# Designing a minibinder for peptide deformylase

The target is peptide deformylase from Chrysiogenaceae: MIHPILTYPDPLLKKISQPVTQFDSALQQLVSDMFDTMYNANGVGLAAPQIGILRRICVLDPASGKEEEAQPLVLINPQILSGEGLTTFEEGCLSVPGYYGEIKRYERIQVQFNDLQGQEQTAILDGFTAIIAQHEMDHLNGKLFIEHLGSSERDLIRRKIRKAMKEGSYQ

The starting minibinder: SEFVQVAPPSPRNEPGLRAAFREFARRVANGEEVDPREFYEELKAIAEASGDPPTRYVSLRELARALREGSEEGFIELLREPAQF

Predicted starting complex, target first:
Amino acid sequence: MIHPILTYPDPLLKKISQPVTQFDSALQQLVSDMFDTMYNANGVGLAAPQIGILRRICVLDPASGKEEEAQPLVLINPQILSGEGLTTFEEGCLSVPGYYGEIKRYERIQVQFNDLQGQEQTAILDGFTAIIAQHEMDHLNGKLFIEHLGSSERDLIRRKIRKAMKEGSYQ
Amino acid sequence: SEFVQVAPPSPRNEPGLRAAFREFARRVANGEEVDPREFYEELKAIAEASGDPPTRYVSLRELARALREGSEEGFIELLREPAQF
């Protein structure tokens, strides 16, 4: 099922998401819906708060929107244990449509998370997948990518969005 | 498929990016087996020479497809398109 994606300045995007404690068929259906929503939007990642569900769930696929073999990954209750290597990447976000920024992320992370069955996993993510994962995990803490920009650039983006909303051109 | 970091087109690098694309696409059109990693390494060298940071990801398969299709503007657009998270 496709869910509406919330956009800045929706207040739900600022909220802290809560841990998943029930690994049941409802969770499996939600994760399936999140992948459907992500693929339909040609996104490489999606976090549950972006569809209004305040749960610590991320889905990602670096091959999304490409004629590539799918590489789906689901991160439930993710926690970064370590990070190394800084790289700069120009990020966009489905919840901040039409705006982009150059963001520094770790190019390699060790992440601890639960799978769909609730089993604890630890993985090394690197490159594009590591960047996507960090972006989606920020959503679980109510942080949009613009929070990583210098204050003047972030304020300019916020003013442009406010103006676009008044003019009916935002999205 | 493997994802690689590339620089988006800039005034400094775009002439080089286009020239490299034309040469590699010509080789493919002439029936040569061209490894898209060889093309990627050329793009990387052009970006390094111009000082442009590699702020995009593309796949080697996308690079190979661009060479087969032979569309110079399609290739430039591939490098220009930002990712949606």
């Amino acid at each position: 099922m496709i869910h509406p994606i919330l956009t800045y300045p929706d207040p739900l995007l600022k909220k802290i998401s809560q841990p998943v404690t029930q690994f049941d068929s409802a969770l499996q259906q939600l994760v399936s819906d999140m992948f459907d929503t992500m693929y339909n939007a040609n996104g490489v990642g999606l976090a549950a708060p972006q569809i209004g569900i305040l749960r610590r769930i991320c889905v990602l696929d670096p091959a999304s929107g490409k004629e590539e073999e799918a590489q789906p990954l689901v991160l439930i209750n993710p926690q970064i244990l370590s990070g190394e290597g800084l790289t700069t990447f120009e990020e966009g976000c489905l919840s901040v449509p039409g705006y982009y920024g150059e963001i520094k992320r770790y190019e390699r992370i060790q992440v601890q998370f639960n799978d769909l069955q609730g089993q604890e996993q630890t993985a090394i993510l690197d490159g594009f997948t590591a960047i996507i994962a960090q972006h989606e995990m920020d959503h679980l803490n109510g942080k949009l990518f613009i929070e990583h920009l210098g204050s003047s650039e972030r304020d300019l983006i916020r003013r442009k969005i406010r103006k676009a909303m008044k003019e009916g051109s935002y999205q | 498929s493997e994802f690689v970091q590339v620089a988006p087109p800039s005034p400094r690098n775009e002439p080089g990016l286009r020239a490299a694309f034309r040469e590699f696409a010509r080789r493919v059109a002439n029936g040569e087996e061209v490894d898209p990693r060889e093309f990627y390494e050329e793009l990387k060298a052009i970006a390094e020479a111009s000082g442009d940071p590699p702020t995009r990801y593309v796949s080697l398969r996308e690079l190979a497809r661009a060479l087969r299709e032979g569309s110079e503007e399609g290739f430039i657009e591939l490098l220009r398109e930002p990712a949606q998270f």

All structures and binding outcomes here are predictions from computed models of the complex, not measurements.

## 1. Is predicted binding worse or better with Q84R+F85L?

Better, so both edits carry forward. At the binder's tail, R84 keeps its backbone hydrogen bond to target V44 but loses the hydrogen bond to target Y100. L85 still touches target F89, E91 and H135, though it fills less of this largely hydrophobic pocket than phenylalanine. These losses don't explain the gain, and neither edit can be credited alone.

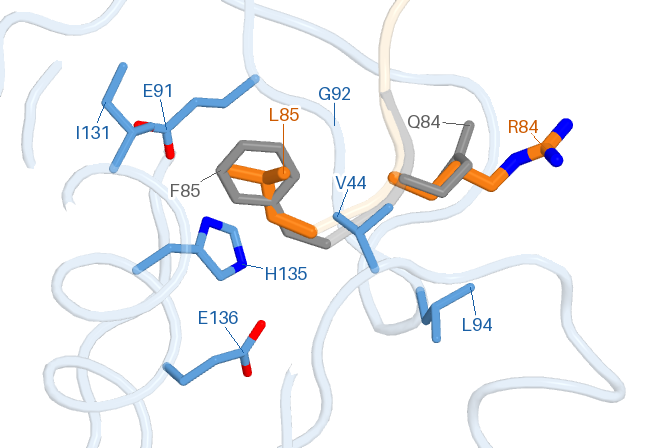
Q84R+F85L near target V44, E91 and H135, with old side chains gray, new ones orange and target residues blue. These views use one predicted model apiece and draw its polar contacts as dashes; a bond that most other predictions lack is treated as absent in the text.

## 2. Is E62Y+R84V+L85K predicted to enhance affinity, reduce it or be neutral?

Reduce it sharply, compared with the best design so far, and no reliable complex emerges. The edits remove binder E62's salt bridge to target K66 and shorten residue 84. Lysine at 85 may also be costly to bury where leucine sat.

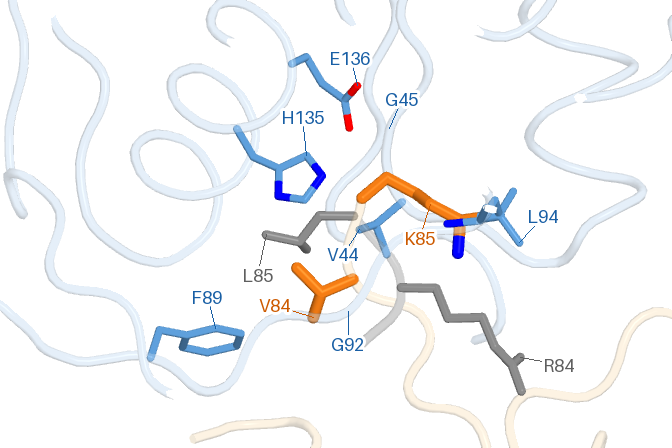
R84V+L85K near target V44, F89 and H135.

## 3. Would F3Y+L85Y lose grip on the target?

Yes, its predicted grip loosens greatly. Binder Y3 adds hydrogen bonds to the backbone of target P62 and A63, and Y85 reaches target F128, I131 and I132. However, binder Q5, Y57 and A83 lose contacts with target T87, I131 and F89, respectively. The larger side chains may unsettle the surrounding fit.

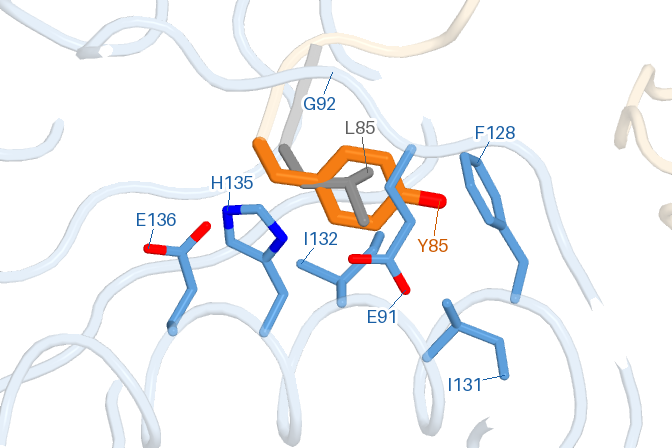
L85Y near target F128, I131 and H135.

## 4. Should I expect S59K+A83W+L85A to leave binding intact or change it?

Expect a large change for the worse, with no dependable placement of the binder. Its S59 had hydrogen-bonded to target E68, and its A83 had nestled against target F89 and F128. Tryptophan may crowd that spot, while alanine at 85 probably leaves the pocket underfilled.

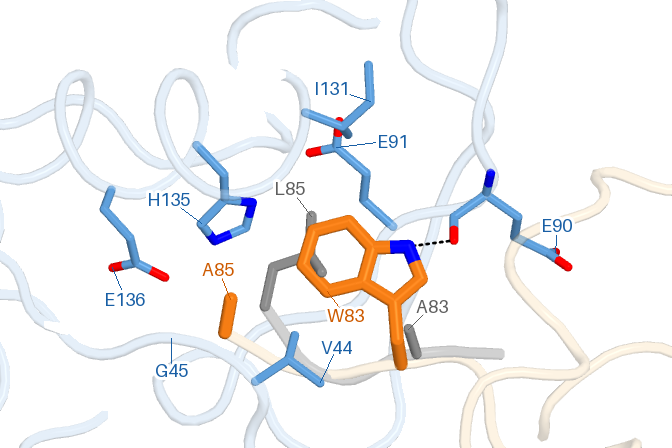
A83W+L85A near target V44, E91 and H135.

## 5. Does T55S+L85F make predicted binding worse or better?

Much worse. Binder S55 keeps the backbone hydrogen bond to target E90 but, lacking threonine's methyl group, no longer rests against target T88. F85 recovers its original broad contacts. Either the T88 contact matters or leucine suits the pocket better, and possibly both.

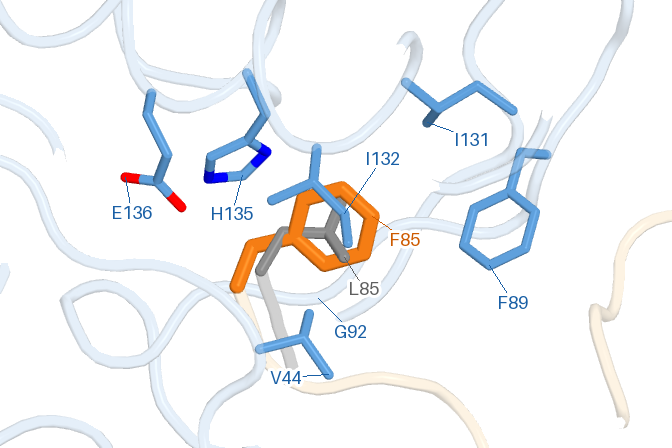
L85F near target V44, I132 and H135.

## 6. How would you class the predicted effect of F3D+R65N+A83Q on affinity?

Roughly neutral, so the edits are not kept. Binder D3 trades an aromatic ring's packing against target P62, A63, K66 and F128 for a salt bridge to K66. Binder N65 gives up only a faint contact with target E67, and Q83 preserves alanine's contacts. The ring at position 3 appears replaceable, at least in this combination.

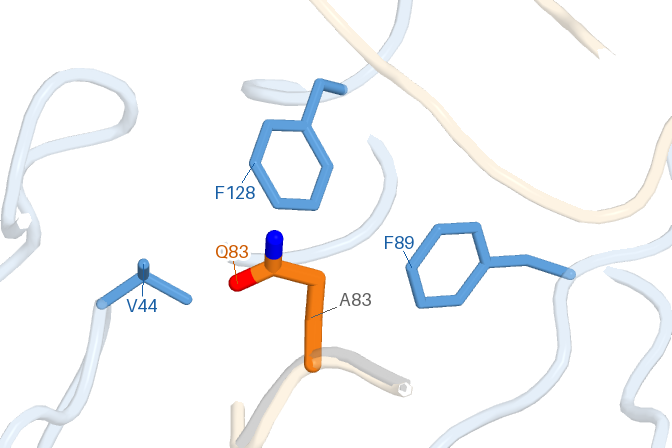
A83Q near target V44, F89 and F128.

## 7. If F3V+R65K+L85V were made, would its hold weaken?

Yes, considerably, according to the prediction, which finds no convincing binding position. Binder K65 keeps a positive charge, but both valines shrink hydrophobic contacts. Valine may be too short for the pocket at 85, and at position 3 it offers neither a ring nor a charge to pair with target K66.

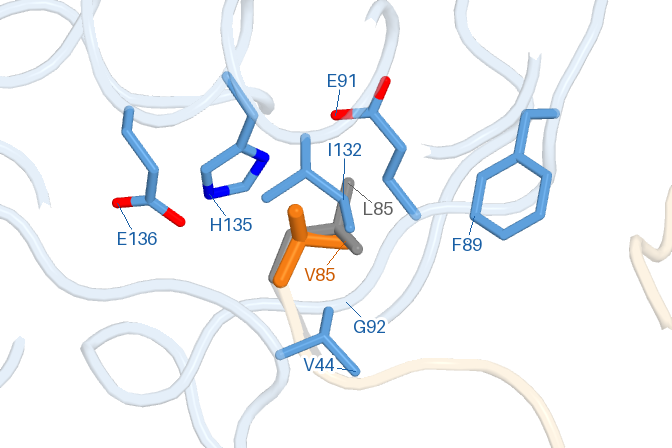
L85V near target F89, E91 and H135.

## 8. Is Y57M+P82Y expected to preserve binding or alter it?

Alter it, much for the worse, leaving the binder's placement uncertain. Binder Y57 had lain against target F89, G127, F128 and I131, and binder P82 against target Y100. Methionine may cover the hydrophobic patch less well than a flat ring, and losing proline may loosen the tail.

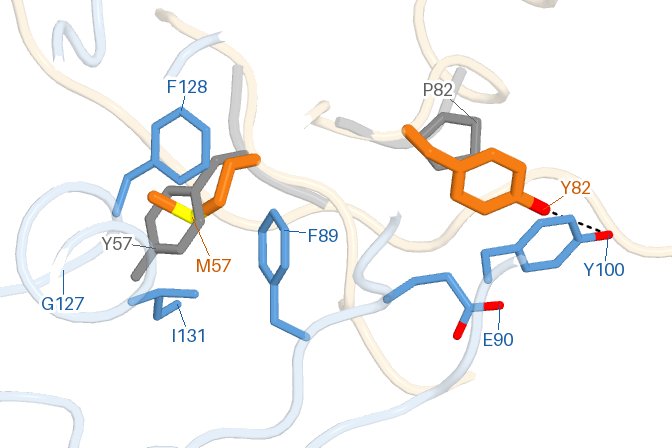
Y57M+P82Y near target F89, Y100 and F128.

## 9. With S1N+E62Q, is modelled binding worse or better?

Neither; it is about the same, and the edits are dropped. Binder N1 hydrogen-bonds to target E68, which serine only grazed. Binder Q62 still leans on target K66 but loses the salt bridge. That bridge seems dispensable, though the new bond may be compensating.

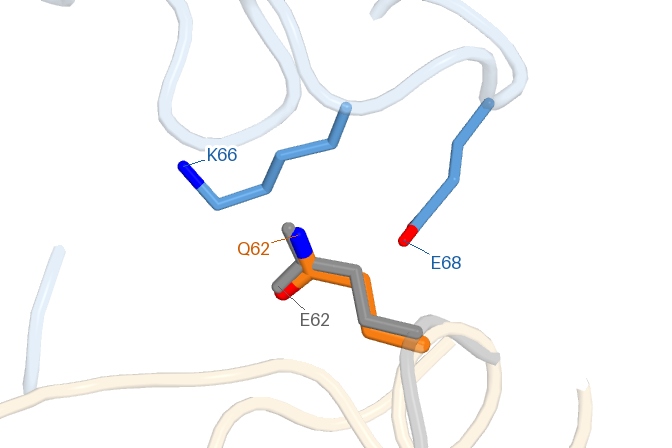
E62Q near target K66 and E68.

## 10. Does Y57L+S59R come out as affinity-enhancing, affinity-reducing or neutral?

Strongly affinity-reducing in the prediction, with no trustworthy complex. Binder position 57 again loses its ring, and a long arginine replaces the serine bonded to target E68. Its charge suits glutamate, but its bulk may not fit.

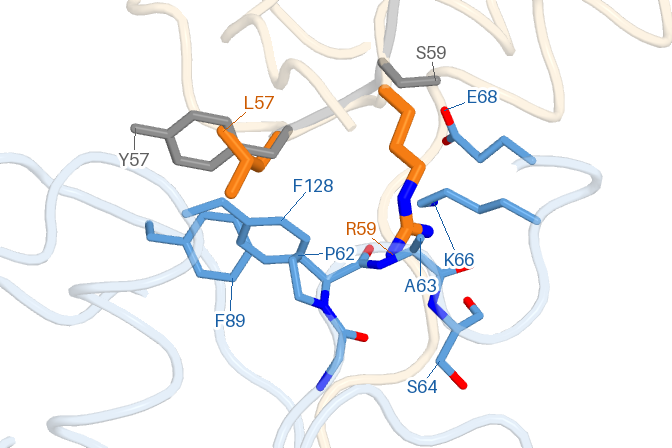
Y57L+S59R laid onto the earlier design's pose, near target E68, F89 and F128.

## 11. Would P15E+P53K loosen the binder's grip?

No, its predicted grip tightens, and this becomes the best design so far. Binder K53 forms a salt bridge with target E102 from a loop position that had no lasting contact. Binder position 15, in the first helix, stays off the interface. The new charge pair is the likely contributor, though replacing a helical proline could also help.

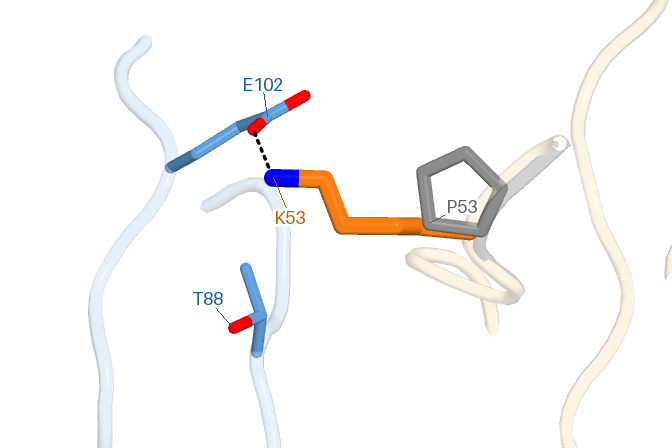
P53K near target T88 and E102.

## 12. Should I expect P82K+A83E+L85I to change binding?

No, expect it to stay roughly intact, and the edits are not adopted. Binder K82 and E83 form salt bridges with target E90 and K66, respectively, while binder E62 loses its own to K66. I85 sits much as leucine did. The gains and losses may simply cancel.

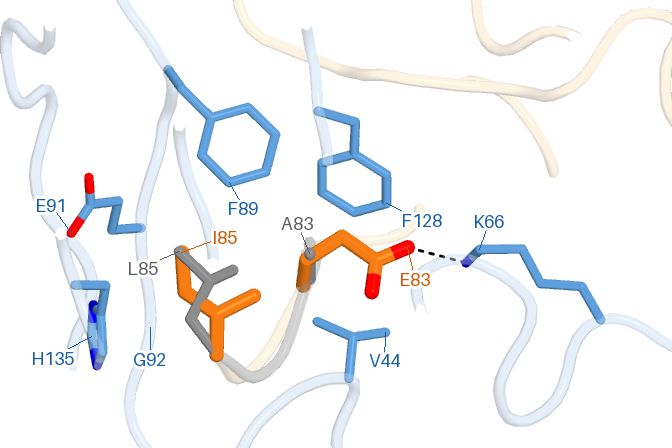
A83E+L85I near target K66, F89 and H135.

## 13. Is binding predicted to be worse or better with Q5R+P54H+R61F?

Far worse. Binder R5 loses glutamine's hydrogen bond to target T87. H54, like proline, only brushes target T88, but neighboring binder T55 loses its packing there. Binder F61 puts a nonpolar ring against target E67 and E68, an acidic surface that probably suits arginine better.

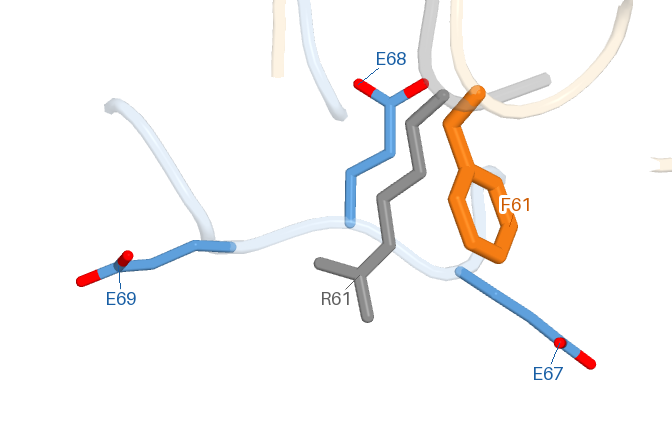
R61F near target E67, E68 and E69.

## 14. Is G16A+A64E+S71D computed to raise affinity, lower it or be neutral?

Raise it, so all three edits carry forward. None of these binder positions holds a steady contact with the target, before or after. Elsewhere, binder S1 gains hydrogen bonds to target E68 and Q71. The benefit is presumably indirect, perhaps because alanine steadies the first helix better than glycine.

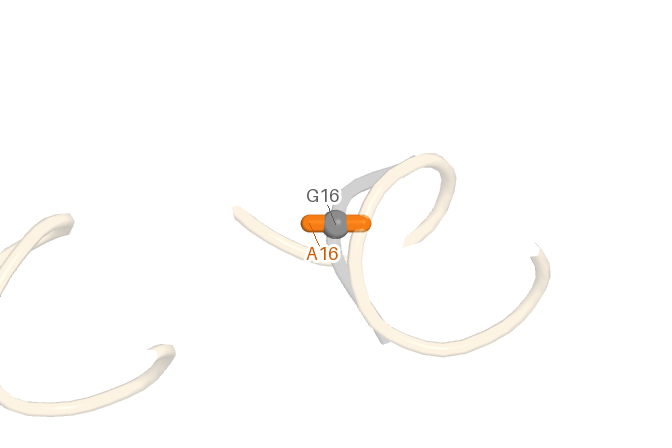
G16A, with no target residue close enough to be drawn.

## 15. Would F3G+E62M lose hold of the target?

Yes, its predicted hold weakens greatly, and the model cannot place it reliably. Both binder positions had touched target K66, and neither can now pair with its charge. Glycine also gives up the ring's packing and may destabilize the binder's first strand.

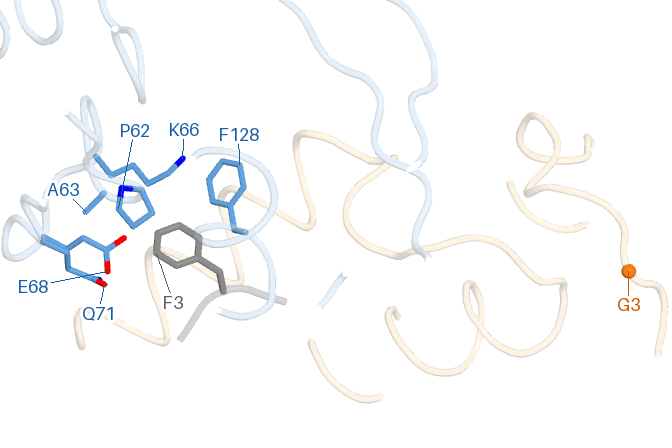
F3G laid onto the earlier design's pose, near target P62, K66 and F128.

## What does this target want from a binder?

The best design overall is variant 14, which carries P15E+G16A+P53K+A64E+S71D+Q84R+F85L. It is predicted to bind far better than the starting design, with a confidently modelled interface.

Its sequence: SEFVQVAPPSPRNEEALRAAFREFARRVANGEEVDPREFYEELKAIAEASGDKPTRYVSLRELERALREGDEEGFIELLREPARL

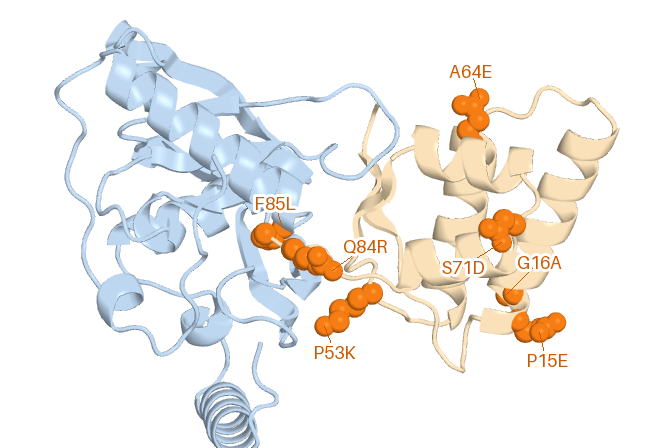
The final complex, with the target pale blue, the binder pale orange and side chains that differ from the start as orange spheres.

Every variant combines edits, so preferences at single positions are inferences. The predictions favor a binder tail whose backbone hydrogen-bonds to target V44 and G92, with arginine at 84 and a medium-sized hydrophobic side chain at 85. Leucine appears best there, with isoleucine tolerated. Binder position 83 accepts alanine, glutamine or glutamate.

They also favor keeping binder Y57 against target F89 and F128, T55 against target T88, and a small hydrogen-bonding residue at 59. Binder position 3 can either pack a phenylalanine by target K66 or pair an aspartate with it. Around the edge, the favored pairings are binder Q5 with target T87, K53 with target E102, R56 with target E90 and R61 with target E68.

The predictions argue against small, charged or aromatic replacements for binder L85, tryptophan at 83, long basic residues at 59 and removing the ring at 57. Extra contacts alone do not ensure better predicted binding, and edits away from the interface can improve it.